# Reading an Acidic Helical Face: A Nanobody Against an Hpt Domain

Our target is an Hpt domain-containing protein from an unclassified member of the Lachnospiraceae, and the sequence shown may be one domain of it. Hpt domains typically relay phosphoryl groups in bacterial signalling. The binder is a nanobody.

Target sequence: MTLREFYDKNGSLDSMMATIPSEAAILRLLGMLTKDETLEELKNAVEANDAPLAFRAAHTLKGTLMNLQITGVQKKASDVTEALRNASSVDEAAMLLPILEEDYHDMMEDLKELLASSAS

Starting nanobody: QVQLVESGGGLVQAGGSLRLSCGASGTIISSLNMGWYRQASGKQRELVASIVKDGSIRYADSVKGRFTISRDNAKNTVYLQMNSLKPEDTAVYYCKALEQLPAGIRFYWGQGTQVTVSS

Folding the sequences together gives this model.
Amino acid sequence: MTLREFYDKNGSLDSMMATIPSEAAILRLLGMLTKDETLEELKNAVEANDAPLAFRAAHTLKGTLMNLQITGVQKKASDVTEALRNASSVDEAAMLLPILEEDYHDMMEDLKELLASSAS
Amino acid sequence: QVQLVESGGGLVQAGGSLRLSCGASGTIISSLNMGWYRQASGKQRELVASIVKDGSIRYADSVKGRFTISRDNAKNTVYLQMNSLKPEDTAVYYCKALEQLPAGIRFYWGQGTQVTVSS
């Protein structure tokens, strides 16, 4: 899988290149995403029924995906963020979270394939 | 044991209507977050409509004004009234329930029901 193929499926390479005009730099930033724990933090906060903590994690995840131009998954993270904004419970977010998890998992599988193909 | 059973799917012409039902046994739906999800062939699954235990309702943008979710606690059943159906509504529709417990989230699935909208 090439960087172009990854972004054709998951976001916008042109938008990412406009911000960071180096494929090597983009690949390094994408590599950092494989170590990101924010989705797990969101899942744990929802399990604990902690809407403020869940909101902060969802908002962070949305920001990370936006900065990497992973726009497909970012839209799902935004939906969860808005369901948690000033929410008194995690109930609505919990209905949305499985969709975000599926999309994030599918993106992460693509990312692992991209990074394996890019290693020397 | 908890079971969710969908019914009401089928073939319908564009512009037509269907009502999906999700009957529950082994649980009380008023204590659950309930939702309808759909997956078209070759597409990612999406949340179509949900009704959470406090009665709050959410719709996907693509179905707002056409679909209505409702809950009948006496019949232990959740409905999805689908009006003004379009070919892009063709999918397998799934009923799902989420229960928030002190020990964590527990969820239950239906088997799915096919909705096919012909042009």

Numbering runs sequentially along each chain, so nanobody positions do not follow an antibody scheme. Everything here, poses and outcomes alike, is the output of a structure prediction model; no experiment has tested it.

The site is mostly helical. It mixes acidic target residues, Glu47, Asp91, Glu92, Glu102, Asp103 and Asp106, with greasy ones, Val46, Val90, Met95, Leu96 and Ile99. In the starting binder, framework residues Tyr37, Gln44, Arg45 and Leu47 cover one side, and the CDRs cover the rest. This binder is our first template. A candidate replaces the template only if it is predicted to do better.

## 1. N33Y, V52R and L98Y

Three mutations come together. In the template, Asn33 in CDR1 hydrogen-bonds to target Asp91 and touches Met95. Val52 in CDR2 lies against Asp91 and Glu92, and Leu98 in CDR3 against Ala94 and Met95.

Logged N33Y, V52R and L98Y. Affinity for the target: predicted to be much worsened. The model finds no placement it trusts, so there are no new contacts to read. Arginine's charge should suit the acidic pair, so bulk at 33 and 98 may be the trouble, but nothing separates the three. The template stays.

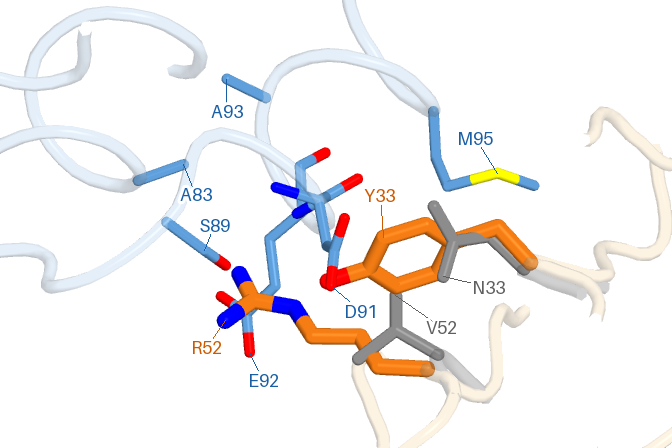
N33Y and V52R in orange over the old side chains in gray, with target residues including Asp91, Glu92 and Met95 in blue. Dashes in these pictures mark polar contacts in a single prediction; the text goes by what most predictions agree on, which may be fewer bonds.

## 2. S50K and L98F

Ser50, in CDR2, sits against target Met95. Leu98 touches Ala94 and Met95. Here they become lysine and phenylalanine.

It would seem that S50K with L98F leaves predicted affinity for the target much lower. Again the pose is not reliable. Lysine's charge probably gains little from greasy Met95, though either mutation could be responsible. The template is unchanged.

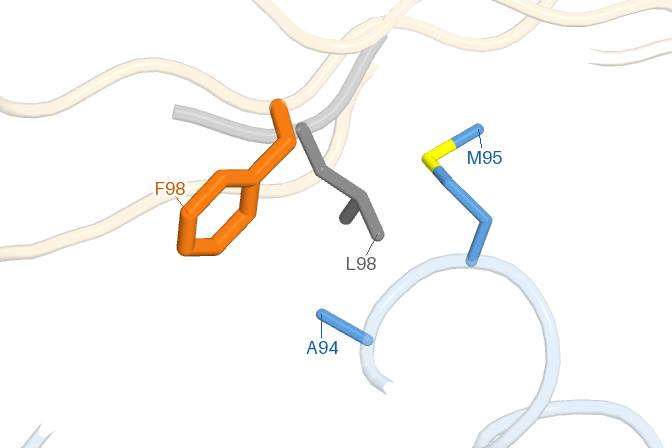
L98F laid onto the earlier pose, beside target Ala94 and Met95.

## 3. N33P and R58Y

Asn33 holds its hydrogen bond to target Asp91. Arg58, in CDR2, rests on Leu96. The mutations bring in proline and tyrosine.

Following N33P and R58Y, this binder is predicted to bind the target much more weakly, and its pose is too uncertain to interpret. Proline's side chain cannot hydrogen-bond, so the link to Asp91 is a likely loss. R58Y may matter too. We keep the template.

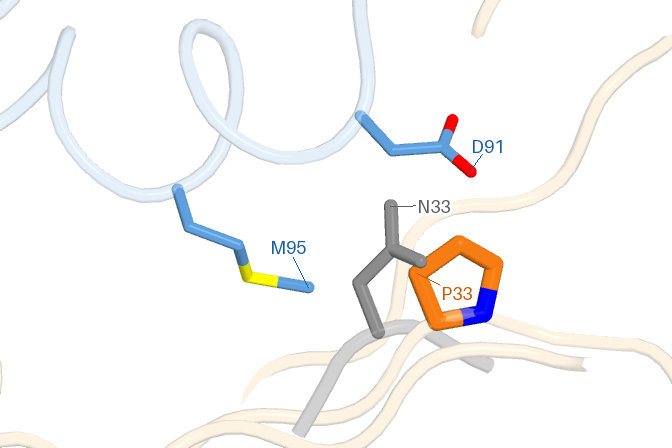
N33P, with target Asp91 and Met95.

## 4. N33R, S50Y and G104N

Asn33 and Ser50 keep the contacts already described, to Asp91 and Met95. Gly104, in CDR3, only grazes target Glu47.

From what the model says, N33R, S50Y and G104N together likely diminish binding, and by a wide margin. No dependable pose emerges. Arginine facing Asp91 looks favorable on charge alone, so the contacts do not explain this result. The template carries on.

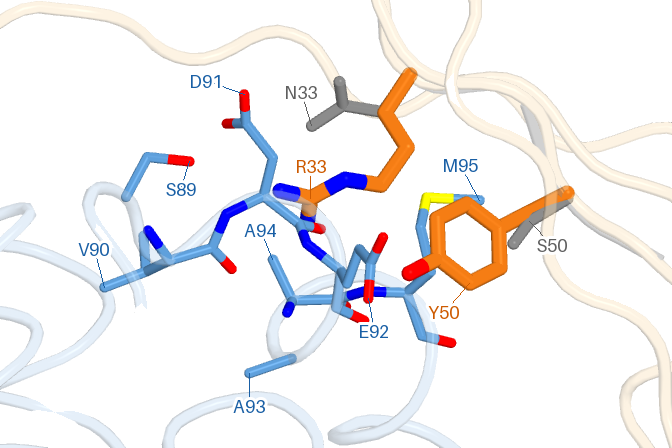
N33R and S50Y laid onto the earlier pose, near target Asp91, Glu92 and Met95.

## 5. V52I and K53V

Both mutations are in CDR2. Val52 lies against target Asp91 and Glu92, while its neighbor Lys53 forms a salt bridge with Asp91.

Logged V52I and K53V. Affinity for the target: predicted to be much worsened. The model cannot place this candidate convincingly. K53V removes a positive charge facing an acid, which may contribute; V52I is a gentler swap, but is not tested alone. The template holds.

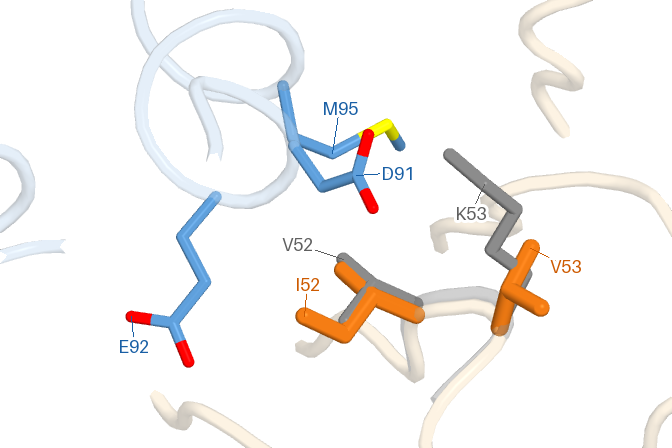
V52I and K53V laid onto the earlier pose, with target Asp91, Glu92 and Met95.

## 6. R58K and L98I

Arg58 touches target Leu96, and Leu98 touches Ala94 and Met95. Both replacements are conservative: one positive charge for another, one greasy side chain for its isomer.

It would seem that R58K with L98I leaves predicted affinity for the target much lower. The pose is lost to uncertainty, and the known contacts give no clear reason why such mild changes cost so much. The template remains.

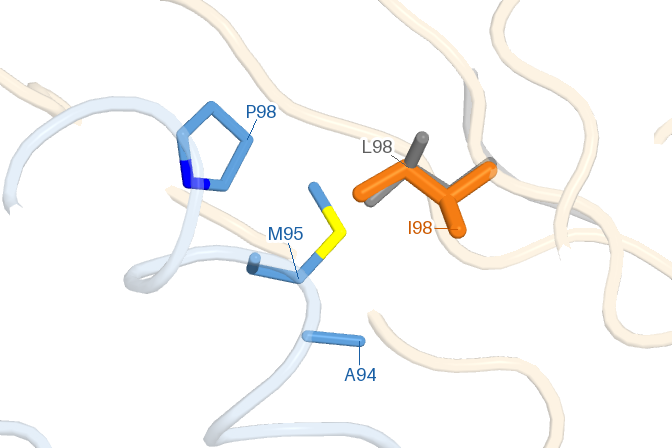
L98I, near target Ala94, Met95 and Pro98.

## 7. V52K, K96V and I105K

Val52 faces target Asp91 and Glu92. Lys96, in CDR3, brushes Met95 and Pro98. Ile105, also in CDR3, covers Val46 and Glu47, and its backbone hydrogen-bonds to Glu47.

Following V52K, K96V and I105K, this binder is predicted to bind the target far more weakly, with no trustworthy pose. I105K puts a charge beside greasy Val46, one possible cost among three changes. The template stays in place.

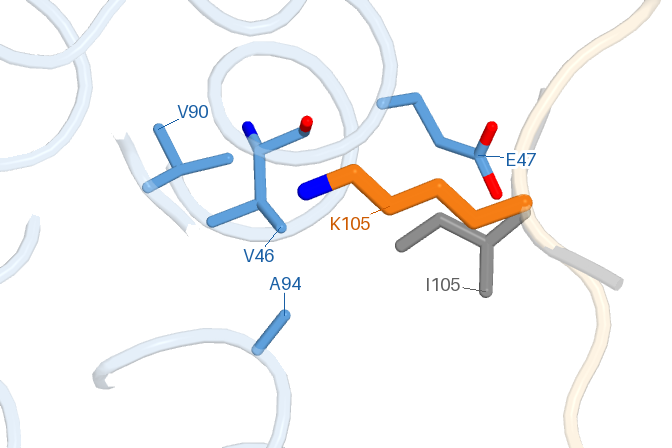
I105K laid onto the earlier pose, with target Val46, Glu47, Val90 and Ala94.

## 8. N33S, S50Y and Q100N

Asn33 bonds to target Asp91 and touches Met95, and Ser50 sits against Met95. Gln100, in CDR3, makes only light contact with Val46, Glu47, Asn49 and Val90.

From what the model says, N33S, S50Y and Q100N together likely enhance binding. Ser33 keeps the hydrogen bond to Asp91. Tyr50 hydrogen-bonds to Glu92 and covers Met95 and Leu96, while Asn100 hydrogen-bonds to Asn49 and Asp91. Lys53 loses its salt bridge, and Ile105 its backbone bond. Tyrosine's mix of aromatic surface and polar hydroxyl probably suits this mixed patch, although credit belongs to the set. All three mutations enter the template.

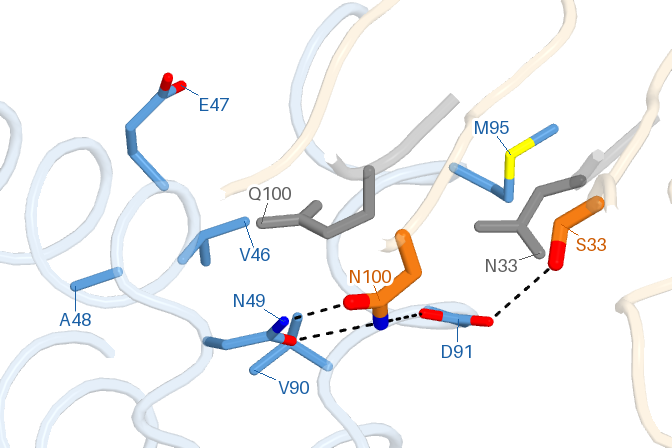
N33S and Q100N, with target residues including Asn49, Asp91 and Met95.

## 9. V52L and I105T

Val52 still lies against target Asp91 and Glu92. Ile105 now touches only Val46.

Logged V52L and I105T. Affinity for the target: predicted to be improved. Leu52 keeps the same two neighbors. At 105, a backbone-to-backbone hydrogen bond with Glu47 returns, and Thr105 rests on that residue. Elsewhere, Arg58 gains a salt bridge with Glu92, while Asn100 gives up its bond to Asn49. That new pairing of opposite charges may help, but the two mutations are not separated. Both join the template.

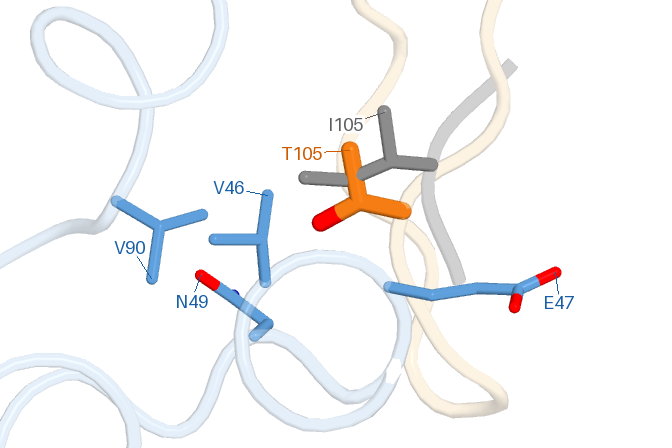
I105T, beside target Val46, Glu47, Asn49 and Val90.

## 10. K53S, A103R and F107D

Lys53 now just skims target Asp91. Ala103, in CDR3, has no lasting contact. Phe107, also in CDR3, covers Val46 and Glu47.

It would seem that K53S, A103R and F107D leave predicted affinity for the target much lower. The pose cannot be relied on. F107D sets a negative charge near acidic Glu47, so repulsion is a reasonable suspect, though not an isolated one. The template from candidate 9 stays.

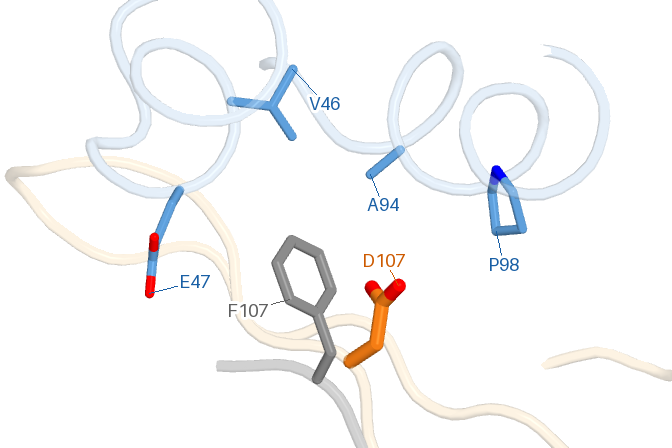
F107D laid onto the earlier pose, near target Val46, Glu47, Ala94 and Pro98.

## 11. I28L, K53S and A103R

Ile28, in CDR1, and Ala103 have no steady contact with the target. Lys53 grazes Asp91.

Following I28L, K53S and A103R, this binder is predicted to bind the target more weakly. Ser53 actually gains a hydrogen bond to Asp91, while Leu98 loses its contact with Met95. That lost greasy contact may outweigh the new bond. The template is kept.

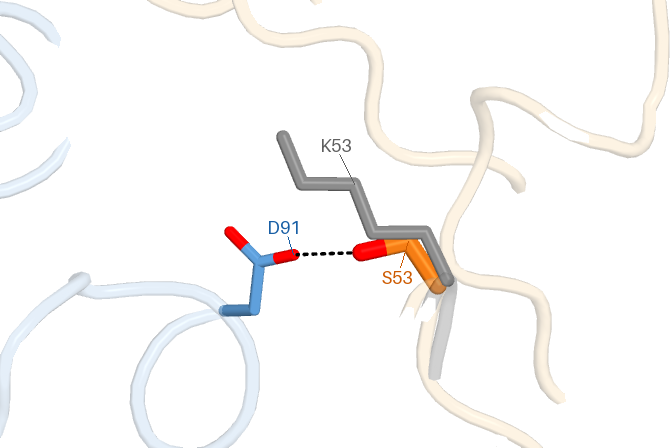
K53S, with target Asp91.

## 12. L52K, L98R and N100S

Leu52 lies against target Asp91 and Glu92. Leu98 touches Asp91, Ala94 and Met95, and Asn100 hydrogen-bonds to Asp91.

From what the model says, L52K, L98R and N100S together likely diminish binding severely. No settled pose appears. L98R swaps a greasy side chain for a charged one beside Ala94 and Met95, a plausible cost, but the other two mutations cloud the reading. The template survives.

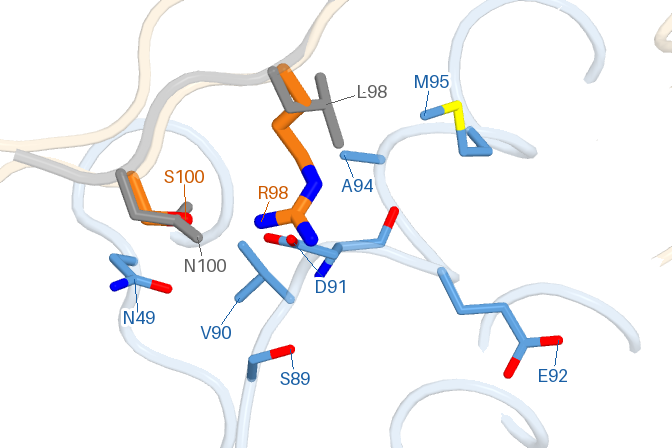
L98R and N100S laid onto the earlier pose, with target residues including Asp91, Ala94 and Met95.

## 13. I28L and K53S

This is candidate 11 without A103R. Ile28 has no steady target contact, and Lys53 barely reaches Asp91.

Logged I28L and K53S. Affinity for the target: predicted to be worsened. Ser53 still only brushes Asp91. Leu98 again loses Met95, and Phe107 loses Glu47. So A103R is not needed for a decline, but I28L and K53S remain tangled, and their own contacts say little about the cause. The template does not change.

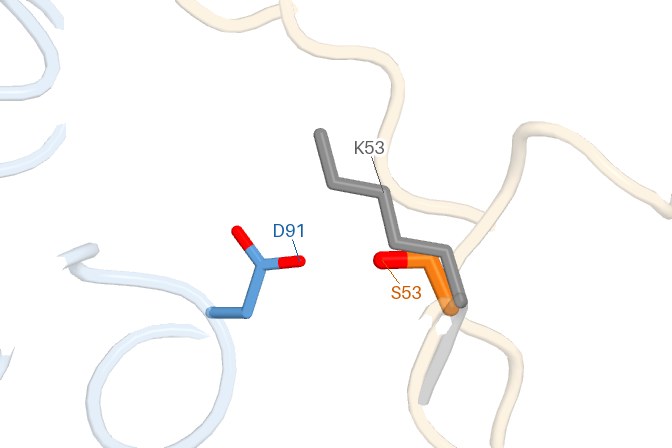
K53S without A103R, beside target Asp91.

## 14. L52Y, L98I and T105L

Leu52 covers target Asp91 and Glu92, and Leu98 covers Asp91, Ala94 and Met95. Thr105 rests on Glu47, with a backbone-to-backbone bond there.

It would seem that L52Y, L98I and T105L leave predicted affinity for the target much lower. The binder settles in a different pose: Tyr52 hydrogen-bonds to the backbone of Ala94, Ile98 meets Met95 and Ile99, and Leu105 meets Lys76, Asp79, Leu96 and Ile99. The greasier residue at 105 may favor this shift, but the trio moves as one. The template stays.

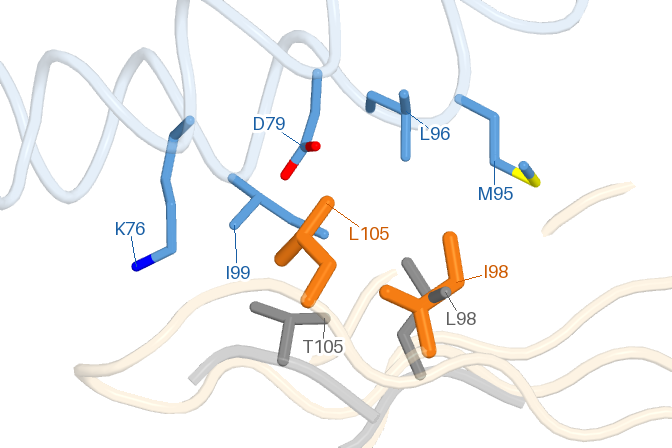
L98I and T105L in the new pose with the old binder laid over it, near target Lys76, Asp79, Met95, Leu96 and Ile99.

## 15. L52Y, K96L and N100E

Leu52 faces target Asp91 and Glu92. Lys96's side chain hydrogen-bonds to the backbone of Ala94, and Asn100 hydrogen-bonds to Asp91.

Following L52Y, K96L and N100E, this binder is predicted to bind the target much more weakly, without a believable pose. N100E points a negative charge toward Asp91, so repulsion probably contributes, alongside whatever the others do. The template is retained.

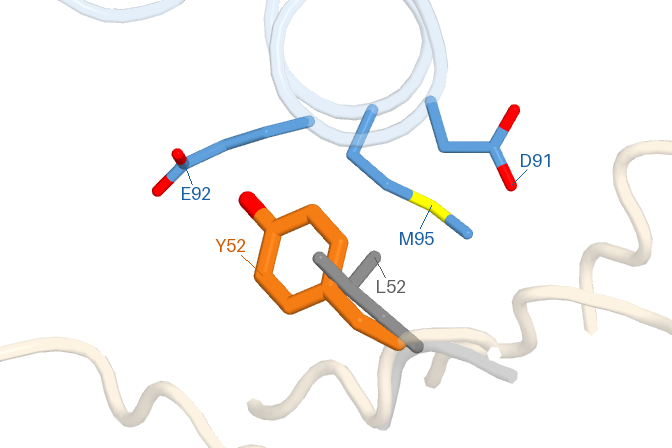
L52Y laid onto the earlier pose, with target Asp91, Glu92 and Met95.

## 16. R58H, K96W and G104R

Arg58 holds a salt bridge with target Glu92, Lys96 bonds to the backbone of Ala94, and Gly104 skims Glu47.

From what the model says, R58H, K96W and G104R together likely diminish binding by a large amount. His58 has no steady contact. Trp96 covers Met95 and Pro98 but loses the bond to Ala94, and Phe107 leaves Val46 and Glu47. Losing arginine's charge opposite Glu92 is a likely part of the cost. The template stands.

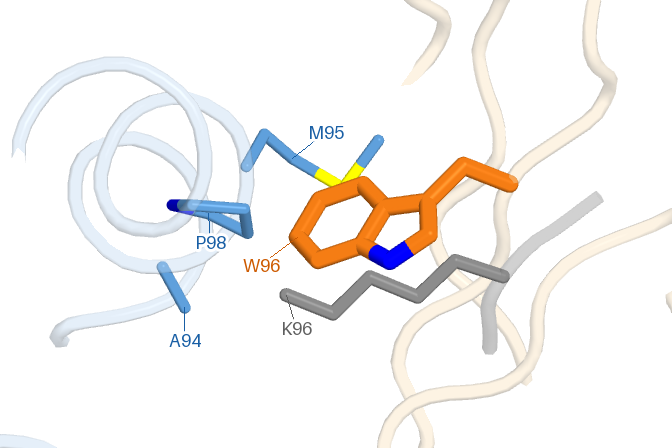
K96W, with target Ala94, Met95 and Pro98.

## 17. L52S, N100Q and T105V

Leu52 lies against target Asp91 and Glu92, Asn100 bonds to Asp91, and Thr105 sits on Glu47. N100Q restores the starting residue.

Logged L52S, N100Q and T105V. Affinity for the target: predicted to be much worsened. The model offers no firm pose. Serine is smaller than leucine and may cover less of the target, but the three effects cannot be told apart. The template continues.

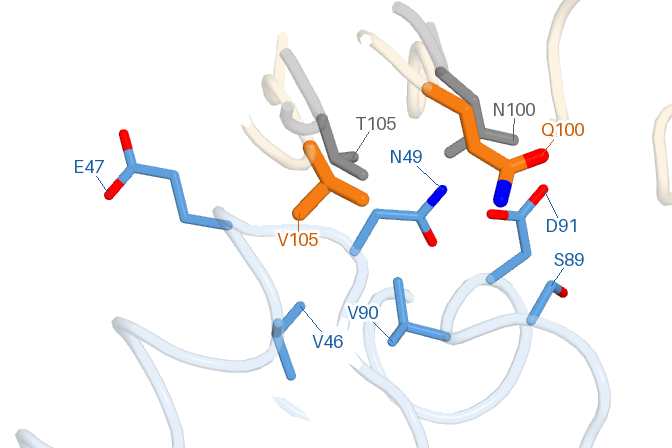
N100Q and T105V laid onto the earlier pose, near target residues including Glu47, Asn49 and Asp91.

## 18. Y50V and L98F

Tyr50 hydrogen-bonds to target Glu92 and touches Met95. Leu98 covers Asp91, Ala94 and Met95.

It would seem that Y50V with L98F leaves predicted affinity for the target much lower. Val50 keeps only Met95. Phe98 reaches Val90, Asp91 and Ala94 but leaves Met95, and Lys96 drops its bond to Ala94. Valine's side chain cannot replace tyrosine's hydrogen bond to Glu92, a probable loss, though L98F clouds the verdict. The template is unmoved.

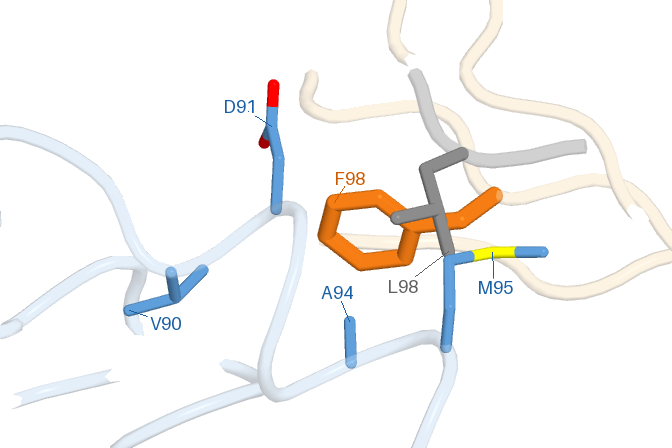
L98F, with target Val90, Asp91, Ala94 and Met95.

## 19. S33I and M34P

Ser33 hydrogen-bonds to target Asp91. Met34, its CDR1 neighbor, lightly touches Met95.

Following S33I and M34P, this binder is predicted to bind the target more weakly. Ile33 touches Asp91 and Met95 but loses the hydrogen bond, which its greasy side chain cannot make. Phe107 gains Met95 and Pro98, while Lys96 loses its bond to Ala94. M34P may also contribute. The template is not replaced.

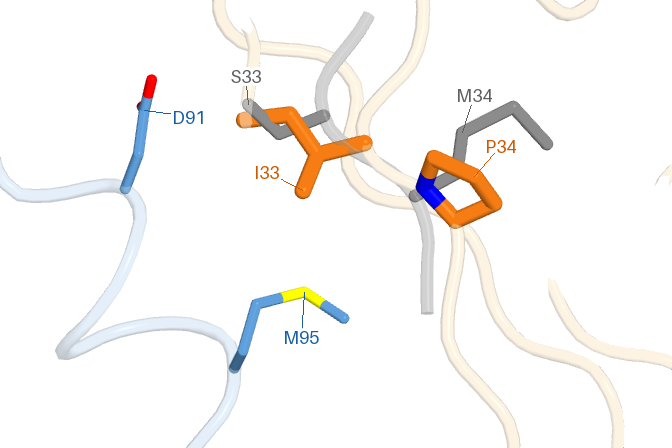
S33I and M34P, with target Asp91 and Met95.

## The final design

The best design overall is candidate 9, carrying N33S, S50Y, V52L, Q100N and I105T. It is predicted to be far better than the starting binder, with a confidently modelled interface.

Final nanobody: QVQLVESGGGLVQAGGSLRLSCGASGTIISSLSMGWYRQASGKQRELVAYILKDGSIRYADSVKGRFTISRDNAKNTVYLQMNSLKPEDTAVYYCKALENLPAGTRFYWGQGTQVTVSS

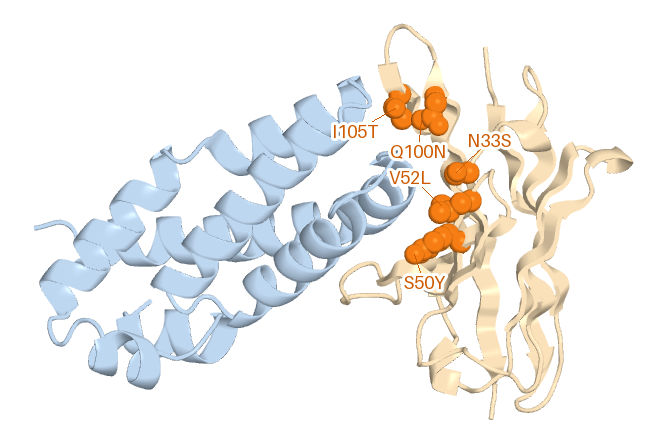
The whole final complex, with the target in pale blue, the binder in pale orange, and the side chains that differ from the start as orange spheres.

## What this target wants from a binder

The predictions favor polar or positive side chains facing the acids, with greasy ones over Met95 and its neighbors. At 33, they favor a small polar residue that bonds to Asp91: serine is kept, while tyrosine, proline, arginine and isoleucine all appear in weaker candidates. At 50, tyrosine serves both Glu92 and Met95, but only in suitable company, since it also appears in failed candidate 4.

Leucine suits 52 and 98. Every replacement of Leu98 comes with a large predicted loss, though never alone. Asn100, facing Asp91, and Thr105, beside Glu47, belong to the best combination, as do Arg58, paired with Glu92, and Lys96, bonded to Ala94. Phe107 covers Val46 and Glu47. Lys53 is best left alone for now, even though its contact is faint. Framework residues Tyr37, Gln44, Arg45 and Trp109 also touch the target, but no candidate tests them.

What to avoid, with due doubt, is new negative charge near Asp91 or Glu47, and the loss of Leu98. Positive charge is no cure-all either: arginine at 33 and lysine at 52 both sit in weaker candidates. Most mutations here travel in groups, so single changes to the final design would teach us most.